# Reshaping a nanobody interface, one step at a time

The starting design is a nanobody that lies against a largely helical surface of an RQC-minor-1 family DNA-binding protein from Paenibacillus. Every structure and every change in binding described here comes from a computer model's assessment of predicted interfaces, and none is measured.

Target sequence, possibly one domain of the protein: MKKRIKPLPDPELRAILRAADDIIAEGGRTLLSKILKGSKERKLLELGLDRNPSYGYYKDLTLEQIMDKVDHMIRTGFLETELNGKLPTIIFTPRGWAIERERRAEEFVQEWDRWLENNVTPLNMEYLKDGIGA

Starting nanobody: QVQLQESGGGSVQPGGSLTLSCAASGYTLSNNIVGWFRQAPGKENEGVAAIDVRYDLTTYADSVKGRFTISRDNAKDTVYLRMNSLKPEDTAIYYCASMNLRFGSPGDEIYWGQGTQVTVSS

Here is the predicted structure of the unmutated complex.
Amino acid sequence: MKKRIKPLPDPELRAILRAADDIIAEGGRTLLSKILKGSKERKLLELGLDRNPSYGYYKDLTLEQIMDKVDHMIRTGFLETELNGKLPTIIFTPRGWAIERERRAEEFVQEWDRWLENNVTPLNMEYLKDGIGA
Amino acid sequence: QVQLQESGGGSVQPGGSLTLSCAASGYTLSNNIVGWFRQAPGKENEGVAAIDVRYDLTTYADSVKGRFTISRDNAKDTVYLRMNSLKPEDTAIYYCASMNLRFGSPGDEIYWGQGTQVTVSS
């Protein structure tokens, strides 16, 4: 008997989707797993991927265990691979995209409100007006 | 070199329309929040509208909601502010700003345009 495969718990599902967002159509399962591991590999750091909010989310797991989590996301229909060249890359399914977009919408409103409350006066605009406007 | 350039400002009568443009050069907007801000003489700088370009998410200040529309054209790396039903209170210098969201630290990479004047008077 084969049971229907359940999605990962919401915190893990969201963390993996957030990590994947920075490499959509550019990186594969291994790179996604290294972001989640918190790898200090030179290439990953040069791409700034260590600044992803989910960097190191699975630091206590092995890469193999993390790869299993990523593969589970593919099997449950939140991510998929696209083969448009020599190497497969990660893309969102419509289901995965919808979840990440909804989360981003909540964060977008909060971030905009924070900018309005705390950083209303842009330094460059004031400088440019004084420096250019004779 | 990253540059933002506003255009489309001008003078119109009350009830008129204008469309402002914010064009990027040396930089792509596809992973950015782009915001429009305005400052009238003697008043504080105020946020008008913002778009998360990647996710096509928008938000507006209450004072312009229903009258202004922010949108993007990714092929041109340009964000637009379509302003309808303009009022004298909308008179200001309008500025666009771009913030990179891909790395989650927009404070370190905020880019501002030079501004474009909008004047609404009879």
């Amino acid at each position: 008997m084969k049971k229907r495969i359940k999605p990962l718990p919401d915190p893990e599902l969201r963390a993996i989707l957030r990590a994947a967002d920075d490499i959509i159509a550019e990186g594969g399962r291994t790179l996604l797993s290294k972001i989640l591991k918190g790898s200090k590999e030179r290439k990953l750091l040069e791409l700034g991927l260590d600044r992803n909010p989910s960097y190191g989310y699975y630091k206590d797991l092995t890469l193999e265990q993390i790869m299993d989590k990523v593969d589970h996301m593919i099997r449950t229909g939140f991510l998929e691979t696209e083969l448009n060249g020599k190497l497969p890359t990660i893309i969102f399914t419509p289901r995965g995209w919808a979840i990440e977009r909804e989360r981003r919408a909540e964060e977008f409103v909060q971030e905009w409100d924070r900018w309005l409350e705390n950083n209303v006066t842009p330094l460059n605009m004031e400088y440019l007006k004084d420096g250019i406007g004779a | 070199q990253v540059q933002l350039q506003e255009s489309g400002g001008g003078s119109v009568q009350p009830g008129g329309s204008l469309t402002l443009s914010c064009a990027a050069s040396g930089y792509t907007l596809s992973n950015n929040i782009v915001g429009w801000f305005r400052q009238a003489p003697g008043k504080e700088n105020e946020g008008v509208a913002a778009i998360d370009v990647r996710y096509d998410l928008t938000t507006y200040a209450d004072s312009v909601k229903g009258r202004f529309t922010i949108s993007r054209d990714n092929a041109k790396d340009t964000v637009y502010l379509r302003m309808n039903s303009l009022k004298p209170e909308d008179t200001a210098i309008y500025y666009c700003a771009s913030m990179n969201l891909r790395f989650g630290s927009p404070g370190d990479e905020i880019y501002w345009g030079q501004g474009t004047q909008v004047t609404v008077s009879s």

Numbering runs sequentially along each chain. The binder's CDR2 loop supplies much of the initial contact: R54 forms a salt bridge with target D21, Y55 hydrogen-bonds to the same aspartate, and L57 lies along the target helix from R101 to F108. Binder I33, F37, A50, D52 and T59 cover the target's aromatic pair F108 and W112, while M99 and I110 in CDR3 meet target W115.

Each step makes substitutions in the reference, meaning the best design so far, and is judged against it.

## 1. What happens with Y to R at position 55 and L to D at position 57?

Predicted affinity falls sharply. The tyrosine rests against target W97, E100, R101 and R104, with the leucine beside it, but the variant cannot be placed reliably on the target. Charged side chains probably substitute poorly for this aromatic and aliphatic surface, although the two effects cannot be separated. The starting design remains the reference.

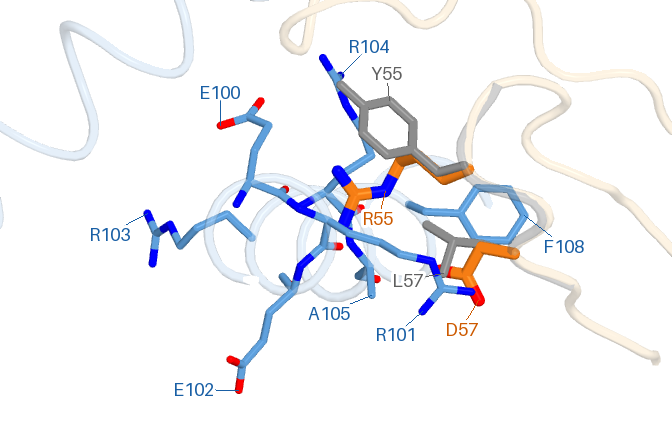
Y to R at position 55 and L to D at position 57, overlaid on the earlier pose, with old side chains gray, new ones orange and target residues including R101, R104 and F108 blue. Dashes in these pictures mark polar contacts in a single prediction; the description keeps to bonds found in a majority of the models.

## 2. Do G to S at position 35 and P to L at position 106 matter?

The pair is predicted to be neutral, and neither is kept. Both positions start with little or no contact. Serine adds a hydrogen bond to target W112, and leucine reaches target R114 and W115. However, binder F37 leaves target W112 and binder Y55 trades some contacts for others, so gains and losses may cancel.

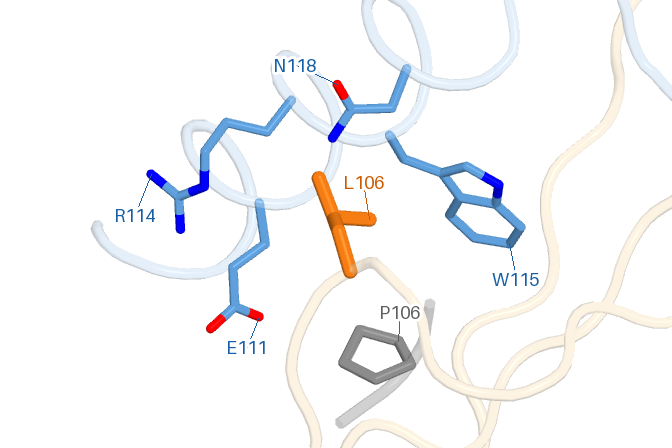
P to L at position 106 near target R114 and W115, with the old binder overlaid on the new pose.

## 3. What does L to M at position 101 do?

Predicted affinity rises, and this variant becomes the reference. The leucine has no consistent partner, whereas methionine lies against target E107 and E111. Its flexible, unbranched chain plausibly fits along the carbon stems of these glutamates, which offer packing surface despite their charged tips. Binder I33 also gains target E111, and framework residues N45 and Y95 reach target T121 and P122.

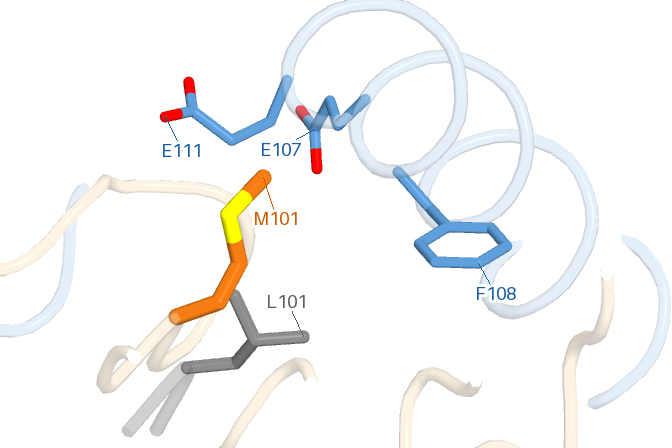
L to M at position 101, beside target E107, F108 and E111.

## 4. How does I to N at position 110 fare?

It is expected to hurt and is dropped. This CDR3 isoleucine sits against target W115 and V120, while asparagine only grazes target N119. The binder shifts and loses contacts with target E111 and P122. A polar amide is probably a poor partner for this hydrophobic patch.

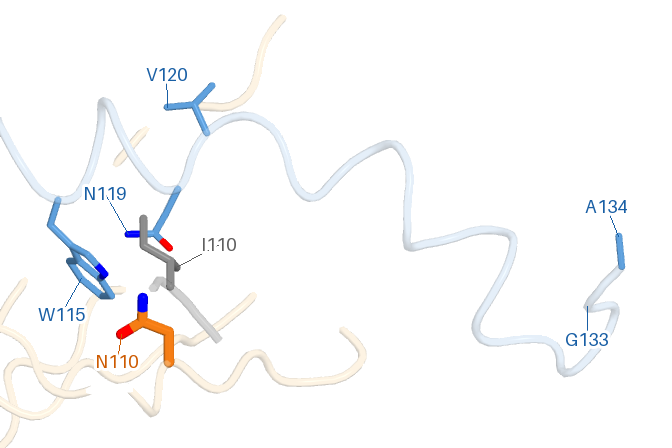
I to N at position 110, near target W115, N119 and V120.

## 5. What comes of L to F at position 57?

Predicted affinity stays about level, so the reference is unchanged. Phenylalanine touches the same target residues as leucine: R101, R104, A105 and F108. New contacts appear elsewhere with target D22, L47 and G48, but binder Y55 and D56 lose their backbone hydrogen bonds to target R101. The larger ring seems to be accommodated with no net benefit.

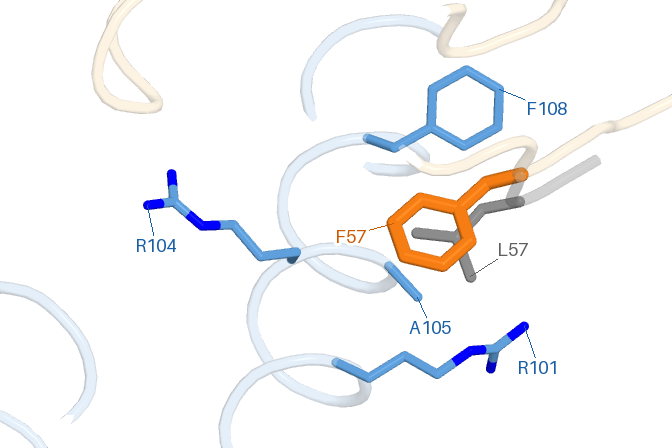
L to F at position 57, with target R101, R104, A105 and F108.

## 6. What if L to F at position 57 comes with M to V at position 99?

This combination is superior by the score, and both substitutions carry forward. Position 57 again keeps its partners. In CDR3, valine retains the methionine's contact with target W115 but gives up E111, while binder R102 gains hydrogen bonds to target L47 and R104.

Since the phenylalanine alone is neutral, valine appears to make the difference in this setting. Its short, branched side chain may help position the rest of the loop.

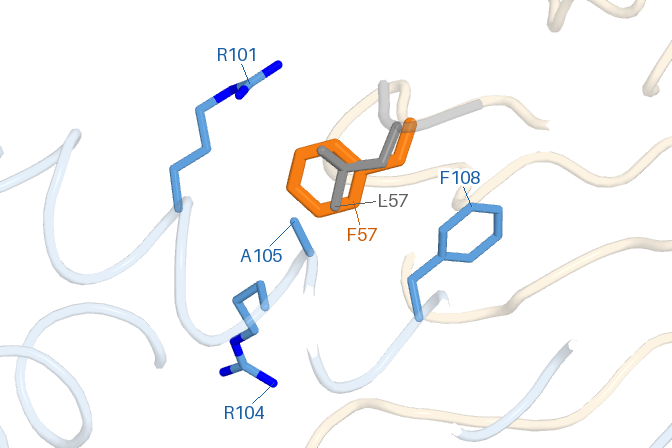
L to F at position 57 in the double variant, alongside target R101, R104, A105 and F108.

## 7. Where do D to S at position 52 and F to I at position 57 lead?

The result is expected to be a stronger binder and becomes the reference. Serine touches target F108, as the aspartate does. Isoleucine keeps target R101, A105 and F108 while releasing R104, and the backbone hydrogen bonds from binder Y55 and D56 to target R101 are restored.

Removing a charge beside an aromatic ring may help, as may a smaller side chain that lets CDR2 settle. Neither substitution is tested alone.

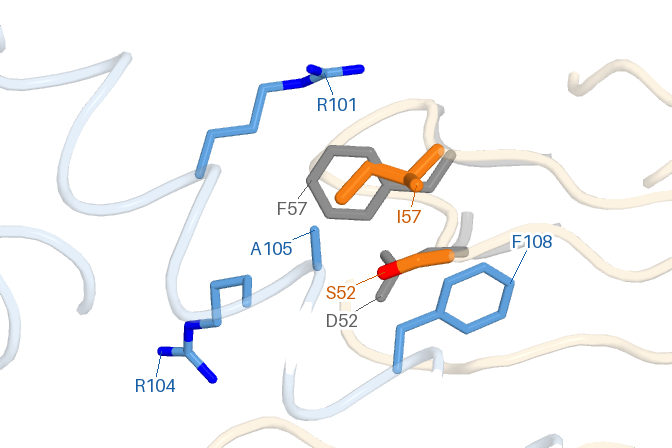
D to S at position 52 and F to I at position 57, facing target R101, R104, A105 and F108.

## 8. What is the effect of Y to K at position 55 and F to Y at position 103?

The pair is predicted to be strongly deleterious and is discarded. In the reference, binder Y55 hydrogen-bonds to target D21 and R104, and binder F103 in CDR3 rests on target R51, N52 and P53. The variant has no dependable placement to inspect. Lysine may be unwelcome between target R101 and R104, but the added hydroxyl at position 103 could also contribute.

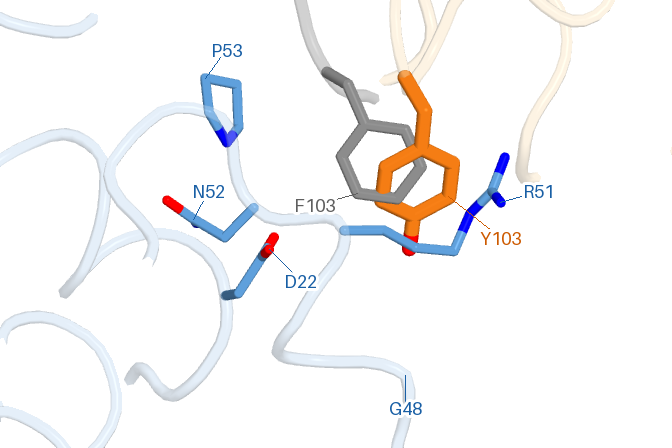
F to Y at position 103, near target R51, N52 and P53.

## 9. How about I to H at position 33 and R to N at position 102?

This variant is far inferior by the score, and the reference stands. Histidine in CDR1 keeps target F108 but loses E111. Asparagine hydrogen-bonds to target D22 and R104, yet lacks the arginine's salt bridge to D22 and its bond to the target L47 backbone. The binder moves, and its M101 separates from target E107 and E111. Both lost charge pairing and poorer packing are plausible causes.

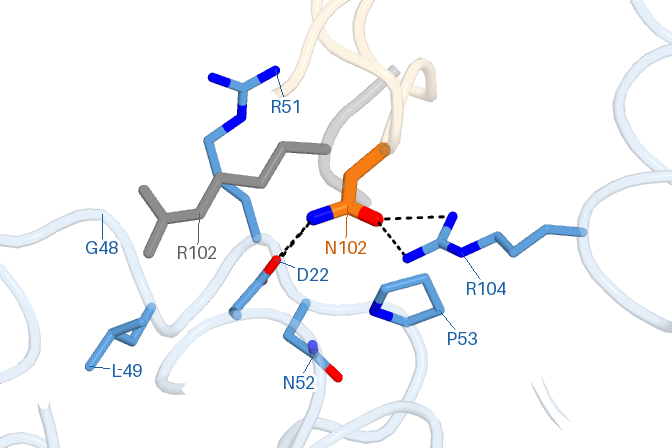
R to N at position 102, among target D22, P53 and R104.

## 10. What follows from I to M at position 33 and F to Q at position 103?

Predicted affinity falls, so neither is retained. Methionine broadens the contact at position 33, adding target W112 and W115. Glutamine exchanges the ring's packing against target R51, N52 and P53 for a hydrogen bond to the R51 backbone, and binder R102 loses its bond to target L47. These losses may outweigh anything the methionine adds.

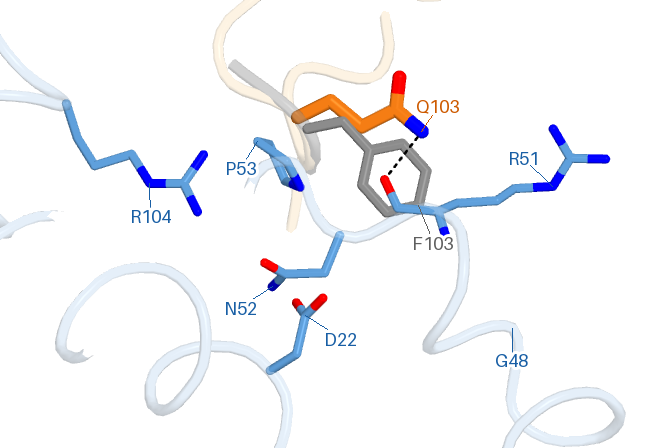
F to Q at position 103, beside target R51, N52 and P53.

## 11. How do S to R at position 52 and P to I at position 106 compare with the reference?

They are expected to give a weaker binder and are left behind. Arginine still touches target F108 but brings its positive charge close to target R104, which probably causes repulsion. Isoleucine only brushes target E111, against which the proline sits, and binder M101 loses contact with target R104 and E107.

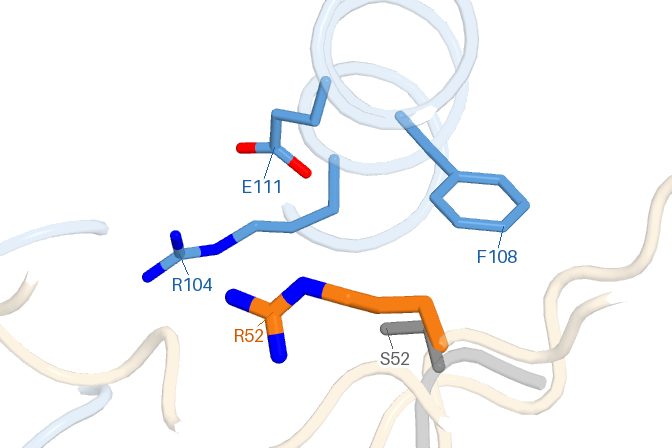
S to R at position 52, with target R104, F108 and E111.

## 12. Does T to A at position 58 make a difference?

Predicted affinity drops steeply, and the threonine stays. Both side chains make only marginal contact with target F108, so direct contacts do not explain the result. Farther away, binder A97 loses target W115 and binder M101 loses target R104 and E107. The threonine may support the nanobody's own shape from within CDR2.

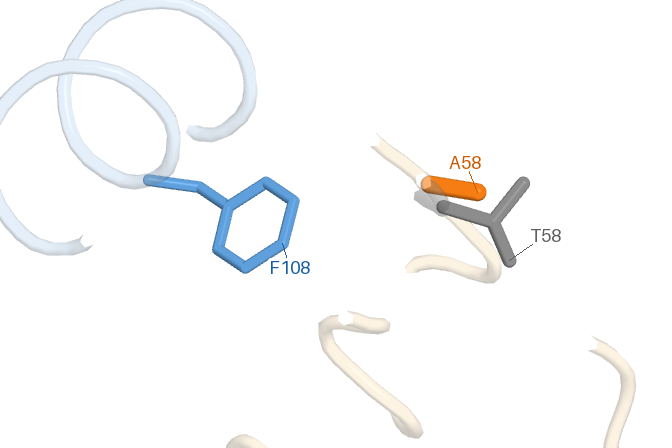
T to A at position 58, near target F108.

## 13. What do I to Y at position 57 and F to W at position 103 bring?

Together they are expected to hurt, and the reference is kept. Tyrosine preserves the isoleucine's partners and adds a hydrogen bond to target R101. Tryptophan holds target R51 and N52 but misses P53. The bulkier ring may fit this target loop less well, though either substitution could be responsible.

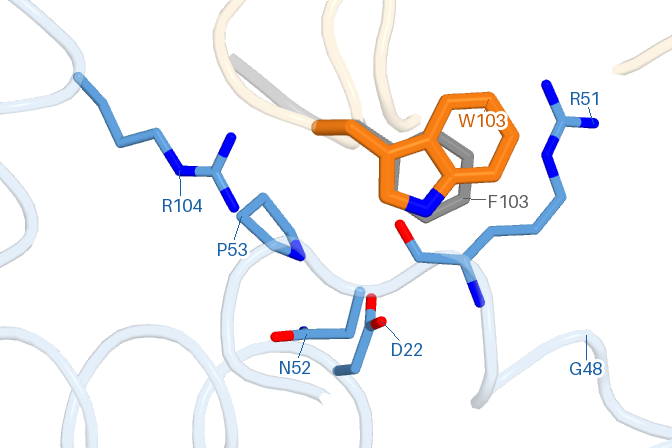
F to W at position 103, shown with target R51, N52 and P53.

## 14. How does the design respond to I to E at position 51?

It is expected to be a much weaker binder and is set aside. This CDR2 isoleucine hardly reaches target F108, and glutamate finds no lasting partner. Even so, the pose changes, and binder I33, S52 and I57 lose target E111, F108 and R101, respectively. This position commonly faces a nanobody's core, where a charge could distort the loop above it.

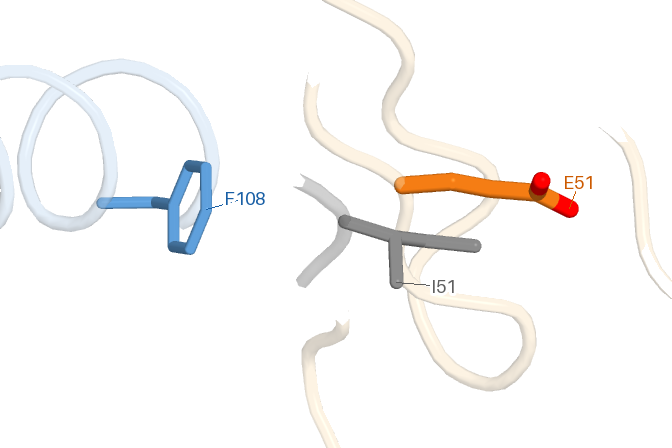
I to E at position 51, shown with target F108.

## 15. What happens with G to R at position 35 and R to H at position 102?

Predicted affinity falls a long way, and neither carries forward. Arginine reaches target W115 from a position where glycine makes scant contact, but the binder shifts, and its F37 and A97 leave target W112 and W115. Histidine hydrogen-bonds to target D22 without the former salt bridge or the bonds to target L47 and R104. Crowding at one site and weaker charge pairing at the other may both play a part.

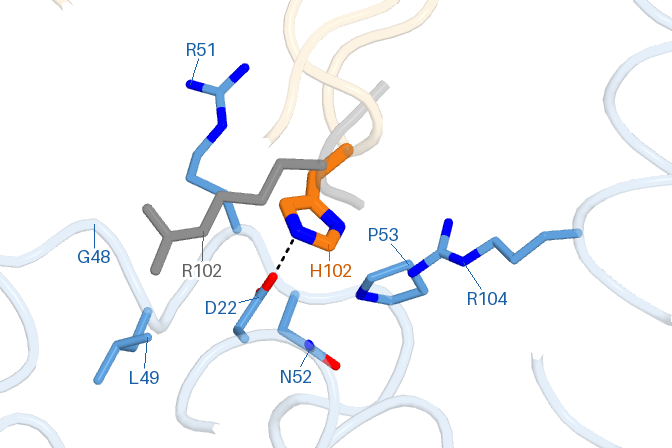
R to H at position 102, near target D22, G48 and R104.

## 16. What about F to E at position 103 and G to H at position 104?

The variant is markedly inferior by the score, leaving the reference in place. Glutamate forms a salt bridge with target R51 in place of the ring's broader packing. Histidine meets target E111, where glycine only skims the surface. Meanwhile, binder M101 loses target R104 and E107. Losing the ring, the glycine's backbone freedom or both may unsettle CDR3.

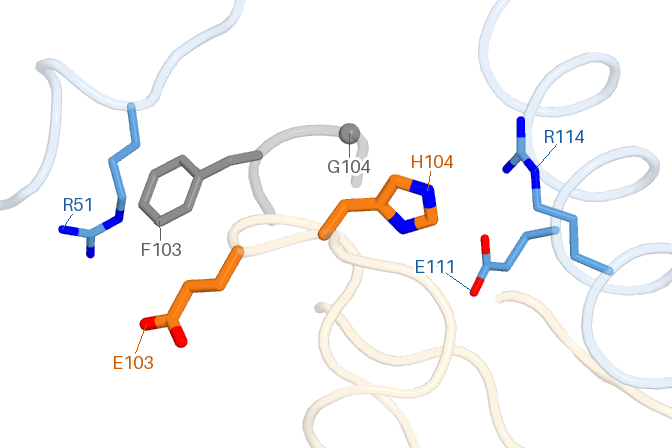
F to E at position 103 and G to H at position 104 near target R51, E111 and R114, with the old binder overlaid on the new pose.

## 17. How do Y to W at position 55 and A to V at position 97 turn out?

They are predicted to be highly deleterious and are not adopted. Tryptophan covers much the same surface as tyrosine but lacks its side-chain hydrogen bonds to target D21 and R104. At the base of CDR3, valine loses the alanine's contact with target W115. The tyrosine hydroxyl, the alanine's small size or both probably matter.

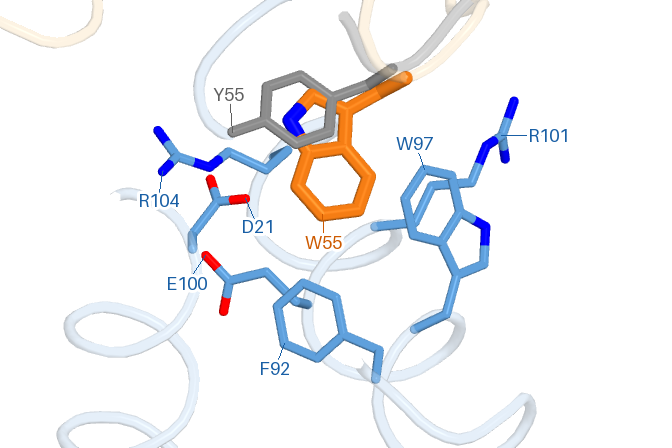
Y to W at position 55, among target D21, W97, R101 and R104.

## 18. What results from I to N at position 33 and I to K at position 51?

Predicted affinity falls heavily, and the reference holds. Asparagine keeps target F108 but loses E111, while lysine, like the isoleucine it replaces, scarcely meets target F108. The binder repositions, and its A97 and M101 lose contacts. This fits the idea that position 51 tolerates charge poorly, although the polar residue at position 33 may share the cost.

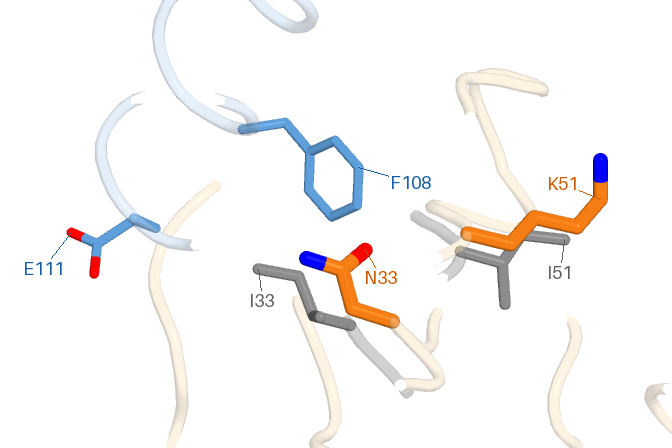
I to N at position 33 and I to K at position 51, near target F108 and E111.

## The best design and what the target wants

The best design comes from step 7 and is far superior to the start by the score. It carries D to S at position 52, L to I at position 57, M to V at position 99 and L to M at position 101, and its interface is predicted with confidence.

Final nanobody: QVQLQESGGGSVQPGGSLTLSCAASGYTLSNNIVGWFRQAPGKENEGVAAISVRYDITTYADSVKGRFTISRDNAKDTVYLRMNSLKPEDTAIYYCASVNMRFGSPGDEIYWGQGTQVTVSS

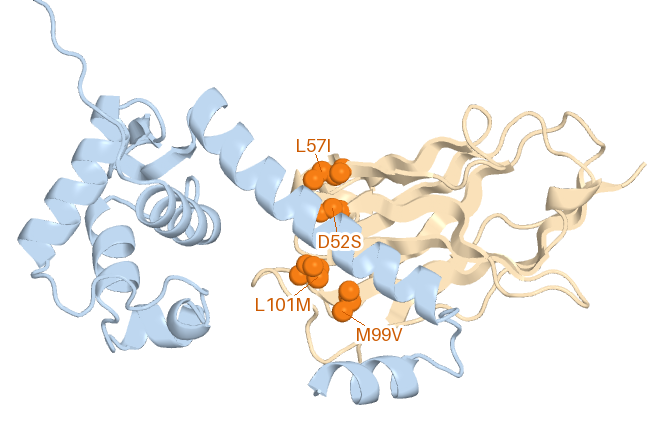
The whole final complex, with the target pale blue, the binder pale orange and side chains that differ from the start as orange spheres.

The predictions favor compact, uncharged side chains over the target's aromatic strip of F108, W112 and W115. Binder I33, A50, S52, I57, T59, A97 and V99 provide this cover, together with the framework ring F37. Methionine at position 101 extends it along target E107 and E111, and isoleucine is preferred to asparagine at position 110.

Beside that strip, the predictions favor specific partners: binder R54 and R102 for target D21 and D22, tyrosine at position 55 to link target D21 and R104, and phenylalanine at position 103 against the target loop from R51 to P53. These preferences are less certain, because positions 55, 102 and 103 change only in paired substitutions and position 54 is never varied.

The predictions argue against charge at position 51, positive side chains at positions 52 and 55 near target R104, and trimming binder T58 to alanine. Binder I51 and T58 appear worth keeping despite their slight contact with the target, and a new hydrogen bond or salt bridge is not expected to help if it comes at the expense of the existing fit of CDR2 and CDR3.